A two-helix minibinder against the transcriptional regulator YbjK

The target was YbjK, a DNA-binding transcriptional regulator from Actinomycetes, possibly represented here by a single domain.

Target sequence: MTSIGDRRTQVLETAVELVGTRGVRALTHGRIDERSGLPKGSTSNYFRTRAALLAGVCDWIVEQELAELDPSFRPATVEELVVGLSRGIEALTGPARTRTAARLALFLEASHDAELRTAISRGRMMMEAILTAALARLGARDPDVAAAAVAACSEGIILHRVVRHVEIDPYPVIDLVVRAAVGYPGPLPRP

Starting binder, 63 residues: DREERKKRIEKVILAIIKDFKELLKDAEDSKGSGEADKRFERKLEQLLEFMKRFIRRFEKEER

Folding the sequences together gives this model.
């Protein structure tokens, strides 16, 4: 007998696999039930609508990403941050590739779905906050701009590794951007 | 374990919240831009809402 918490986790894990391997359009309540070996209607008990299901998958992905972080990781140097980010990108595009593919697919779907866009934005704000705090501690004068630059670069590497199957080495690319972001003196003075 | 995973996520979120509280305090001490203070305050508010949402969902699942 499977508890309610167990079945919900099965639904979400199956949903991530379906989206990550077959795309967002493959995600249906029926396919989740069938693939999970759950009784027909089980997914509807937790997620009544497609919108609720998609938002739930987004929240689940963010939670798994957060659970994989080391809460004591406080980089004291640029090199420590670059190494940590590079290893994170390797993990996201290697062992966690299917989950990352699901996140990217949902990210693109959010351009057409305001509720999904809200769910995606929650997760992105968490990741941006991590970068902002780390870059501020390393001395970035404008930590928000620094975080935006590093986040955009990181997403680009992830996108190309997952979608195009290009073997970009994250280390030299992240090293370049992090050093530039920390050393950025701010925009030129206005006349 | 589900409970261990929850505790790990809570630790991560709380660590981020602590970092932003320190950033906001440092900005106030340095007489930084009011616009920068508002952006950090908004991010802190969003982090707190994320934590509340996460806790509510876990309590619901345990019932």
């Amino acid at each position: 007998m499977t508890s309610i918490g167990d079945r919900r986790t099965q639904v979400l894990e199956t949903a991530v696999e379906l989206v990550g391997t077959r795309g967002v359009r493959a995600l249906t309540h029926g396919r989740i039930d069938e693939r999970s070996g759950l009784p027909k209607g089980s997914t509807s008990n937790y997620f009544r609508t497609r919108a609720a299901l998609l938002a739930g998958v987004c929240d689940w992905i963010v939670e798994q990403e957060l659970a994989e972080l080391d809460p004591s990781f406080r980089p004291a140097t640029v090199e420590e941050l670059v190494v940590g980010l590079s290893r994170g990108i390797e993990a996201l595009t290697g062992p966690a590739r299917t989950r990352t593919a699901a996140r990217l697919a949902l990210f693109l779907e959010a351009s057409h779905d305001a509720e999904l866009r809200t769910a995606i934005s929650r997760g992105r704000m968490m990741m941006e906050a991590i970068l902002t705090a780390a870059l501020a501690r390393l001395g970035a004068r404008d930590p928000d701009v620094a975080a935006a630059a590093v986040a955009a670069c990181s997403e680009g590497i992830i996108l190309h590794r997952v979608v195009r199957h290009v073997e970009i080495d994250p280390y030299p690319v992240i090293d370049l951007v992090v050093r530039a972001a920390v050393g950025y003196p701010g925009p030129l003075p206005r006349p | 374990d589900r409970e261990e995973r929850k505790k790990r996520i809570e630790k991560v979120i709380l660590a981020i919240i602590k970092d932003f509280k320190e950033l906001l305090k440092d900005a106030e001490d340095s007489k930084g831009s009011g616009e920068a203070d508002k952006r950090f305050e908004r991010k802190l508010e969003q982090l707190l809402e994320f934590m509340k949402r996460f806790i509510r969902r876990f309590e619901k699942e345990e019932r």

The starting design lay across a largely helical face of the target. Its first helix ran from the target's Trp60, past Leu66 and the loop bearing Leu69 and Pro71, to Ala133 and Ala136. Its second helix rested against the target's Arg122, Met125 and Met126 and reached Asp59 and Glu63.

All structures and effects on binding described here were computed, not measured. Each variant carried one change to the binder and was compared with the reference, the best design up to that point.

1. The isoleucine 13 to lysine variant was predicted to bind far less strongly. Ile13, on the first helix, had packed against the target's Met126, and with lysine no reliable bound structure emerged. A charged amine is costly to remove from water, and this nonpolar surface probably offered nothing in return.

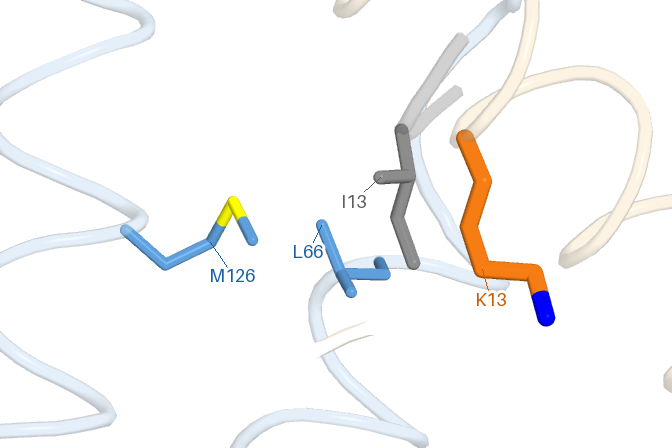
Isoleucine 13 to lysine near the target's Leu66 and Met126, with the old side chain in gray, the new one in orange and target residues in blue. In every panel, a dashed line is a polar contact in that particular model; the discussion ignores those that don't recur across predictions.

2. Checked in silico, valine 12 to glutamine looked like a severe downgrade. Val12, also on the first helix, had nestled among the target's Leu66, Leu69 and Pro71. The variant could not be placed on the target with confidence, suggesting that a longer, polar side chain was ill suited to this hydrophobic patch.

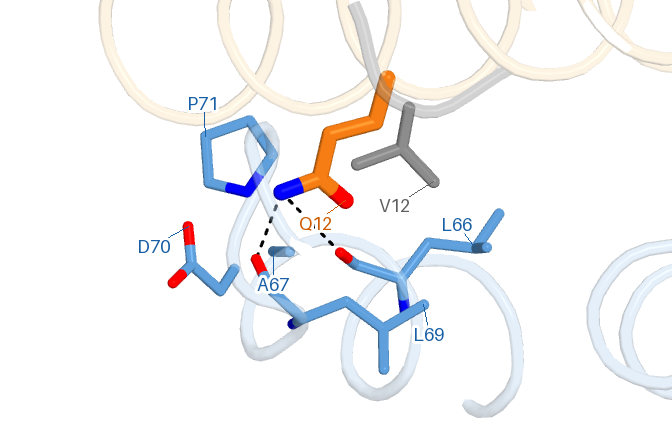
Valine 12 to glutamine beside the target's Leu66, Leu69 and Pro71.

3. With arginine 8 changed to glutamate, the binder was expected to bind much less readily. Its Arg8 had lain against the target's Ala67 and hydrogen-bonded to the backbone of Ala67 and Leu69, where a helix gives way to a loop. No dependable binding arrangement remained. Exposed carbonyl oxygens accept hydrogen bonds, and glutamate, negatively charged and unable to donate one, was probably repelled.

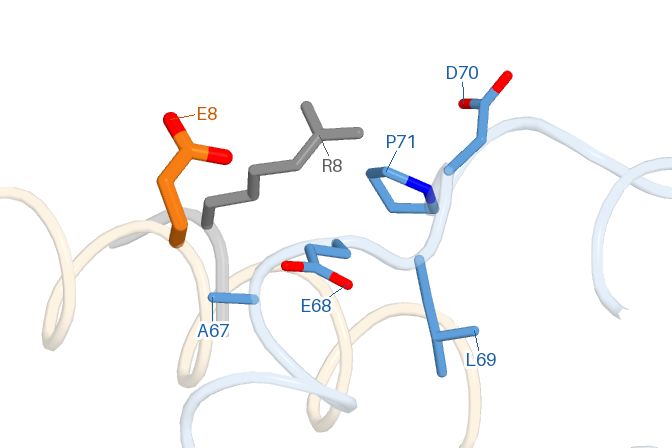
Arginine 8 to glutamate alongside the target's Ala67 to Pro71.

4. The computed outcome for arginine 5 to leucine was a wash. Near the start of the first helix, Arg5 had touched the target's Trp60 and Ala67 and formed a salt bridge with Glu63. Leucine kept only Trp60. Elsewhere, the binder's Ile13 reached the target's Leu66, while its Asp19 left Ala133. The salt bridge appeared dispensable, or was offset by nonpolar packing.

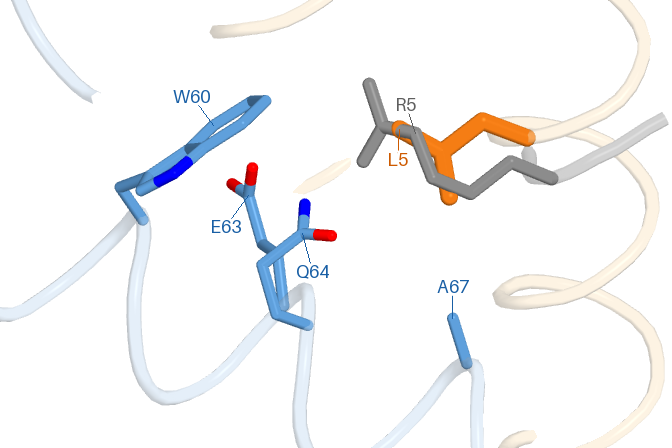
Arginine 5 to leucine near the target's Trp60, Glu63 and Ala67.

5. Carrying arginine 57 to glutamine, the binder was predicted to perform much like the reference. Arg57, on the second helix, had paired with the target's Glu63 but also stood near the like charge of the target's Arg8. Glutamine merely grazed that arginine. An attraction and a repulsion were removed together and may have cancelled.

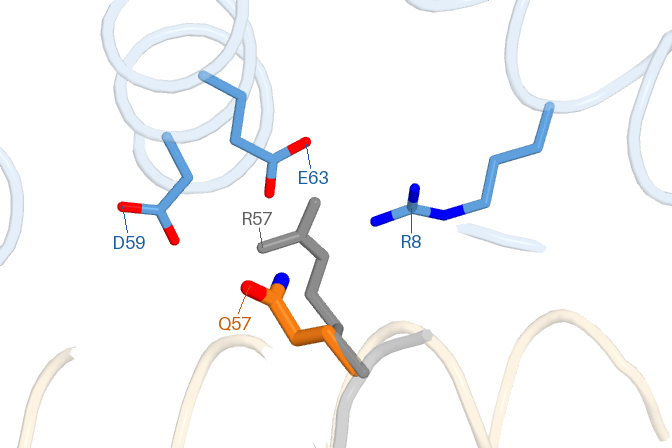
Arginine 57 to glutamine among the target's Arg8, Asp59 and Glu63.

6. When phenylalanine 54 became asparagine, predicted binding fell steeply. The ring, on the second helix, had rested on the target's Glu63, whereas asparagine met Met126 in a shifted complex. The binder's Asp19, Phe20 and Arg39 lost their respective contacts with the target's Ala133, Thr132 and Asp144. Its Phe40 reached the target's Pro143, and its Arg57 came against the like-charged Arg122. The bulky ring had probably helped to seat the whole binder.

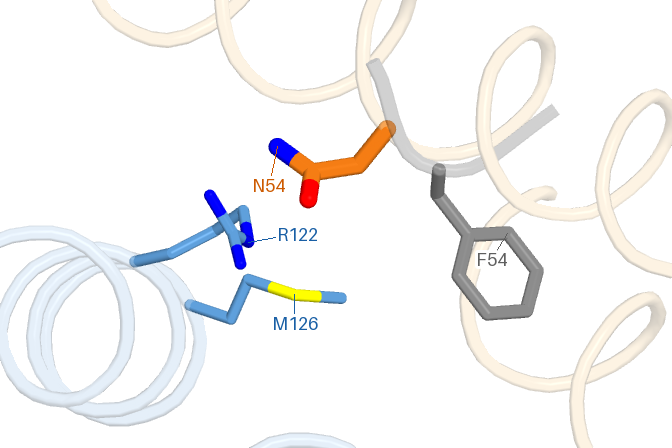
Phenylalanine 54 to asparagine near the target's Arg122 and Met126, with the old binder superimposed on the new pose.

7. The alanine 15 to glutamate variant was modelled as binding less strongly. Ala15, on the first helix, had just brushed the target's Pro71. Glutamate formed a salt bridge with the target's Arg74, and the binder's Ile13 gained contact with Leu66. These gains did not explain the loss, though drawing a carboxylate out of water may have cost more than the ion pair repaid.

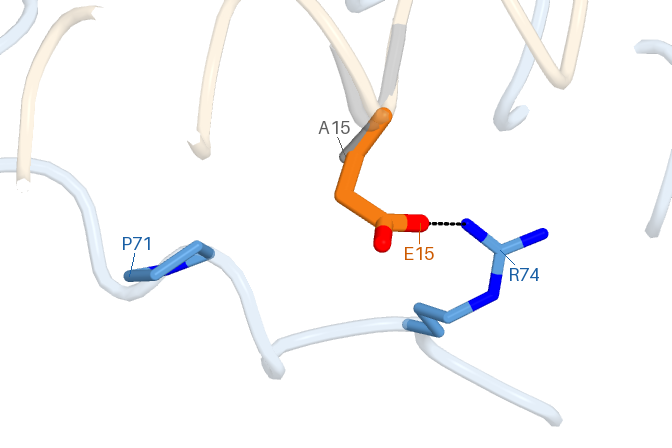
Alanine 15 to glutamate beside the target's Pro71 and Arg74.

8. Evaluated computationally, arginine 53 to tryptophan looked like an upgrade. Arg53, on the second helix, had formed a salt bridge with the target's Asp59 while pressing against the positively charged Arg122. Tryptophan packed on both. The binder's Arg57 also settled against the target's Glu63, although its Leu47 lost Ala129. Relief of charge repulsion probably helped, as did a broad aromatic face, which is a good partner for arginine. This variant became the reference.

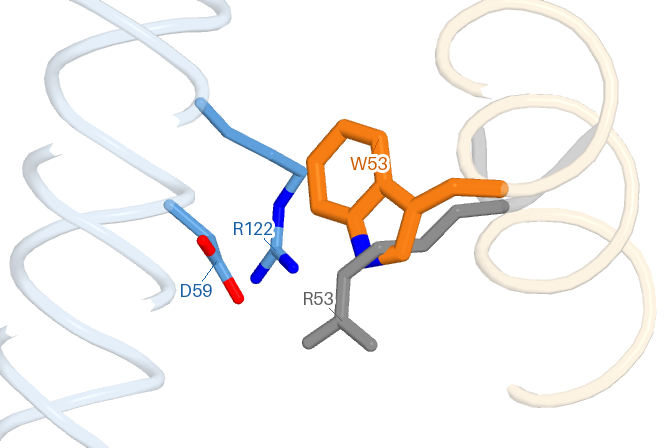
Tryptophan in place of arginine 53, with the target's Asp59 and Arg122.

9. With glutamate 22 changed to aspartate, the binder was expected to bind as before. In the new reference, Glu22 on the first helix had formed salt bridges with the target's Arg74 and Arg137. Aspartate, shorter by one methylene, only skimmed Arg74. The bridges apparently contributed little, as is common for ion pairs exposed to water.

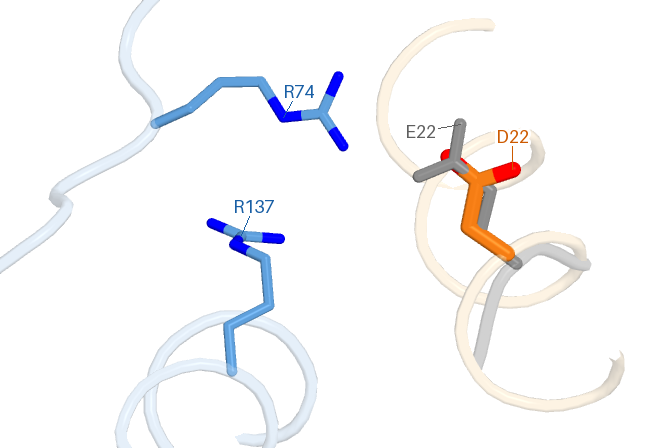
Glutamate 22 to aspartate near the target's Arg74 and Arg137.

10. For leucine 47 to valine, the predicted outcome was a gain. Both side chains packed against the target's Met126 from the second helix. The difference appeared about two turns away, where the binder's Phe40 now met the target's Ala136 and Pro143. The smaller residue may have let the helix settle closer. The change was retained alongside Trp53 in a new reference.

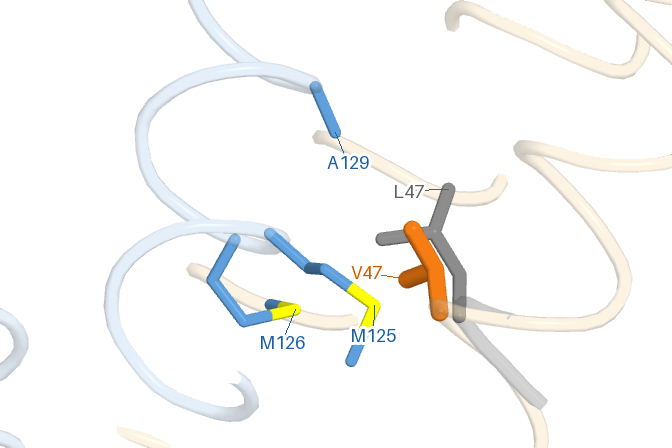
Leucine 47 to valine by the target's Met125, Met126 and Ala129.

11. Carrying aspartate 19 to glutamine, the binder was computed to be about equal to the reference. Asp19, on the first helix, had bridged to the target's Arg74 and Arg137 and packed on Ala133. Glutamine made only glancing contact with these and Phe73. As at position 22, pairing with these arginines seemed optional, although the two acids were never altered together.

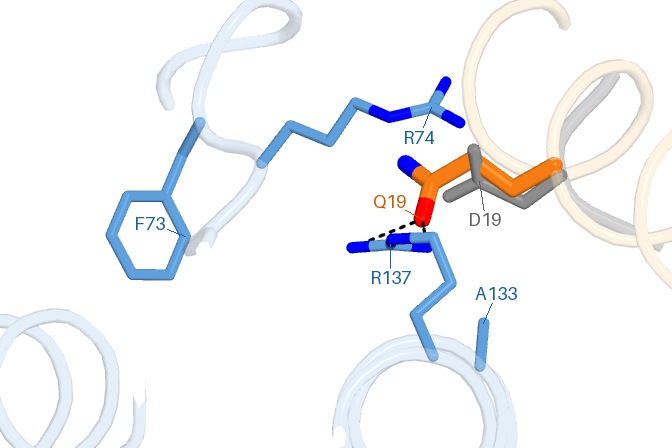
Aspartate 19 to glutamine among the target's Phe73, Arg74, Ala133 and Arg137.

12. When arginine 8 became glutamine, predicted binding held steady. In this reference, the binder's Arg8 had hydrogen-bonded to the backbone of the target's Ala67. Glutamine bonded to the backbone of both Ala67 and Leu69 and packed on Ala67. Taken with the earlier glutamate variant, this suggested that the site called for a hydrogen-bond donor, with no need for a positive charge.

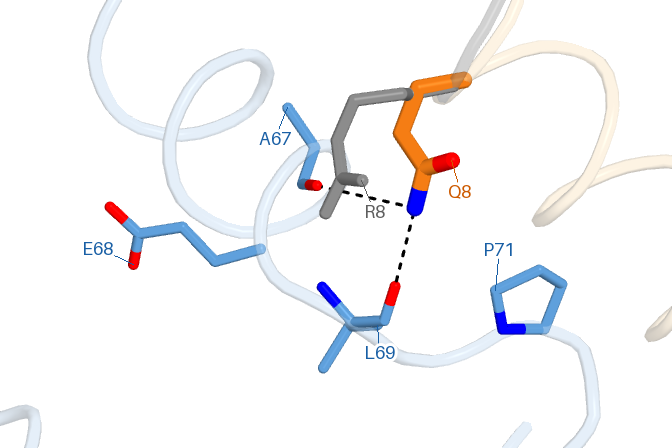
Arginine 8 to glutamine next to the target's Ala67, Glu68 and Leu69.

13. The phenylalanine 50 to tyrosine variant was predicted to bind about as strongly as the reference. Phe50, on the second helix, had sat among the target's Val62, Leu66, Arg122 and Met126. Tyrosine kept all but Val62, while the binder's Arg57 lost its salt bridge to the target's Asp59. The shared ring probably supplied the useful packing, and the hydroxyl brought no evident benefit.

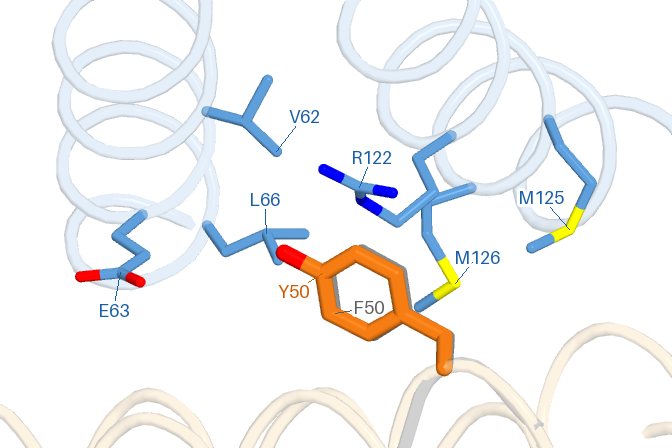
Phenylalanine 50 to tyrosine among the target's Val62, Leu66, Arg122 and Met126.

14. Checked in silico with Trp53 and Val47 in place, arginine 57 to glutamine looked neutral. Arg57 had by then packed and formed salt bridges with the target's Asp59 and Glu63, still near the target's Arg8. Glutamine held no lasting contact, and the binder's Lys18 drew near the target's like-charged Arg74. Even with an additional acidic partner, arginine seemed to offer little net advantage.

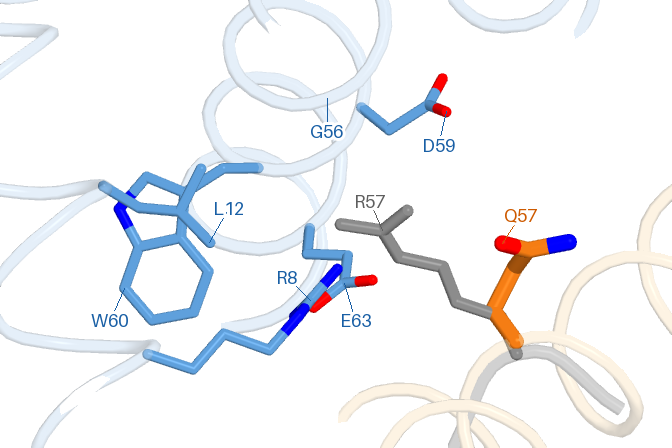
Arginine 57 to glutamine with the target's Arg8, Asp59, Trp60 and Glu63.

15. With isoleucine 9 changed to methionine, the binder was expected to bind less readily. Both residues packed from the first helix against the target's Glu63, Leu66 and Ala67, but the binder's Phe54 lost its contact with Glu63. The longer, more flexible methionine may have fitted less snugly and displaced that ring.

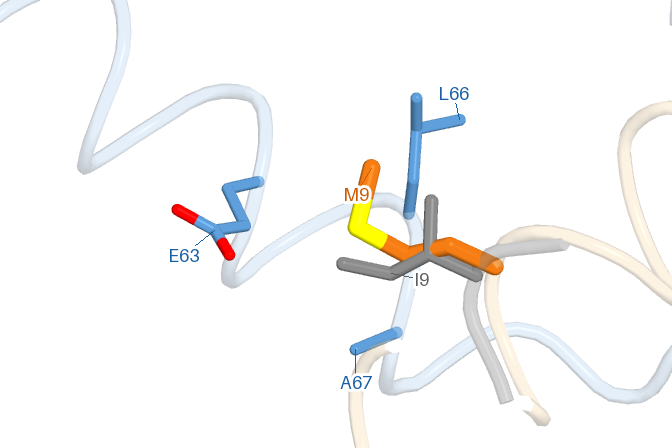
Isoleucine 9 to methionine against the target's Glu63, Leu66 and Ala67.

The best design overall combined arginine 53 to tryptophan with leucine 47 to valine. Its interface was modelled with confidence, and its predicted binding was far better than that of the starting design.

Final binder: DREERKKRIEKVILAIIKDFKELLKDAEDSKGSGEADKRFERKLEQVLEFMKWFIRRFEKEER

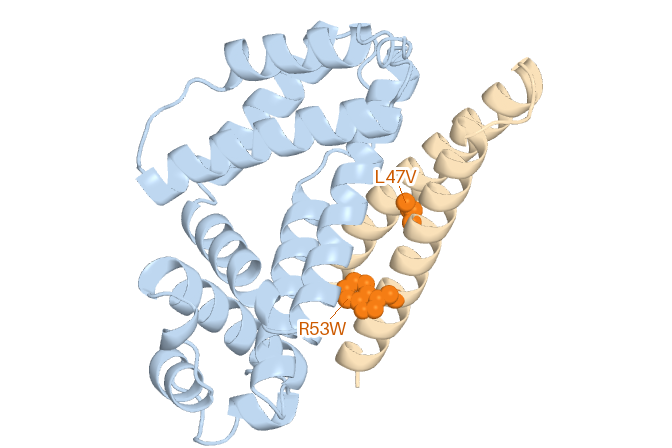
The final complex, with the target in pale blue, the binder in pale orange and the side chains that differ from the start as orange spheres.

The predictions favored a closely fitted, nonpolar core. Binder positions 9, 12 and 13 were best served by branched hydrophobic side chains facing the target's Leu66, Ala67, Leu69, Pro71 and Met126. The second helix was best with phenylalanine at 54, phenylalanine or tyrosine at 50, compact valine at 47 and tryptophan against the target's Arg122 at 53. Binder position 8 suited a hydrogen-bond donor, arginine or glutamine, directed at the target's backbone. The binder's Ile16, Phe20, Leu23 and Phe40 extended the packing but were not varied.

Salt bridges from binder positions 5, 19, 22 and 57 could each be given up at little predicted cost. The choices to avoid were polar or charged side chains at 12, 13 and 54, glutamate at 8 or 15, and methionine at 9.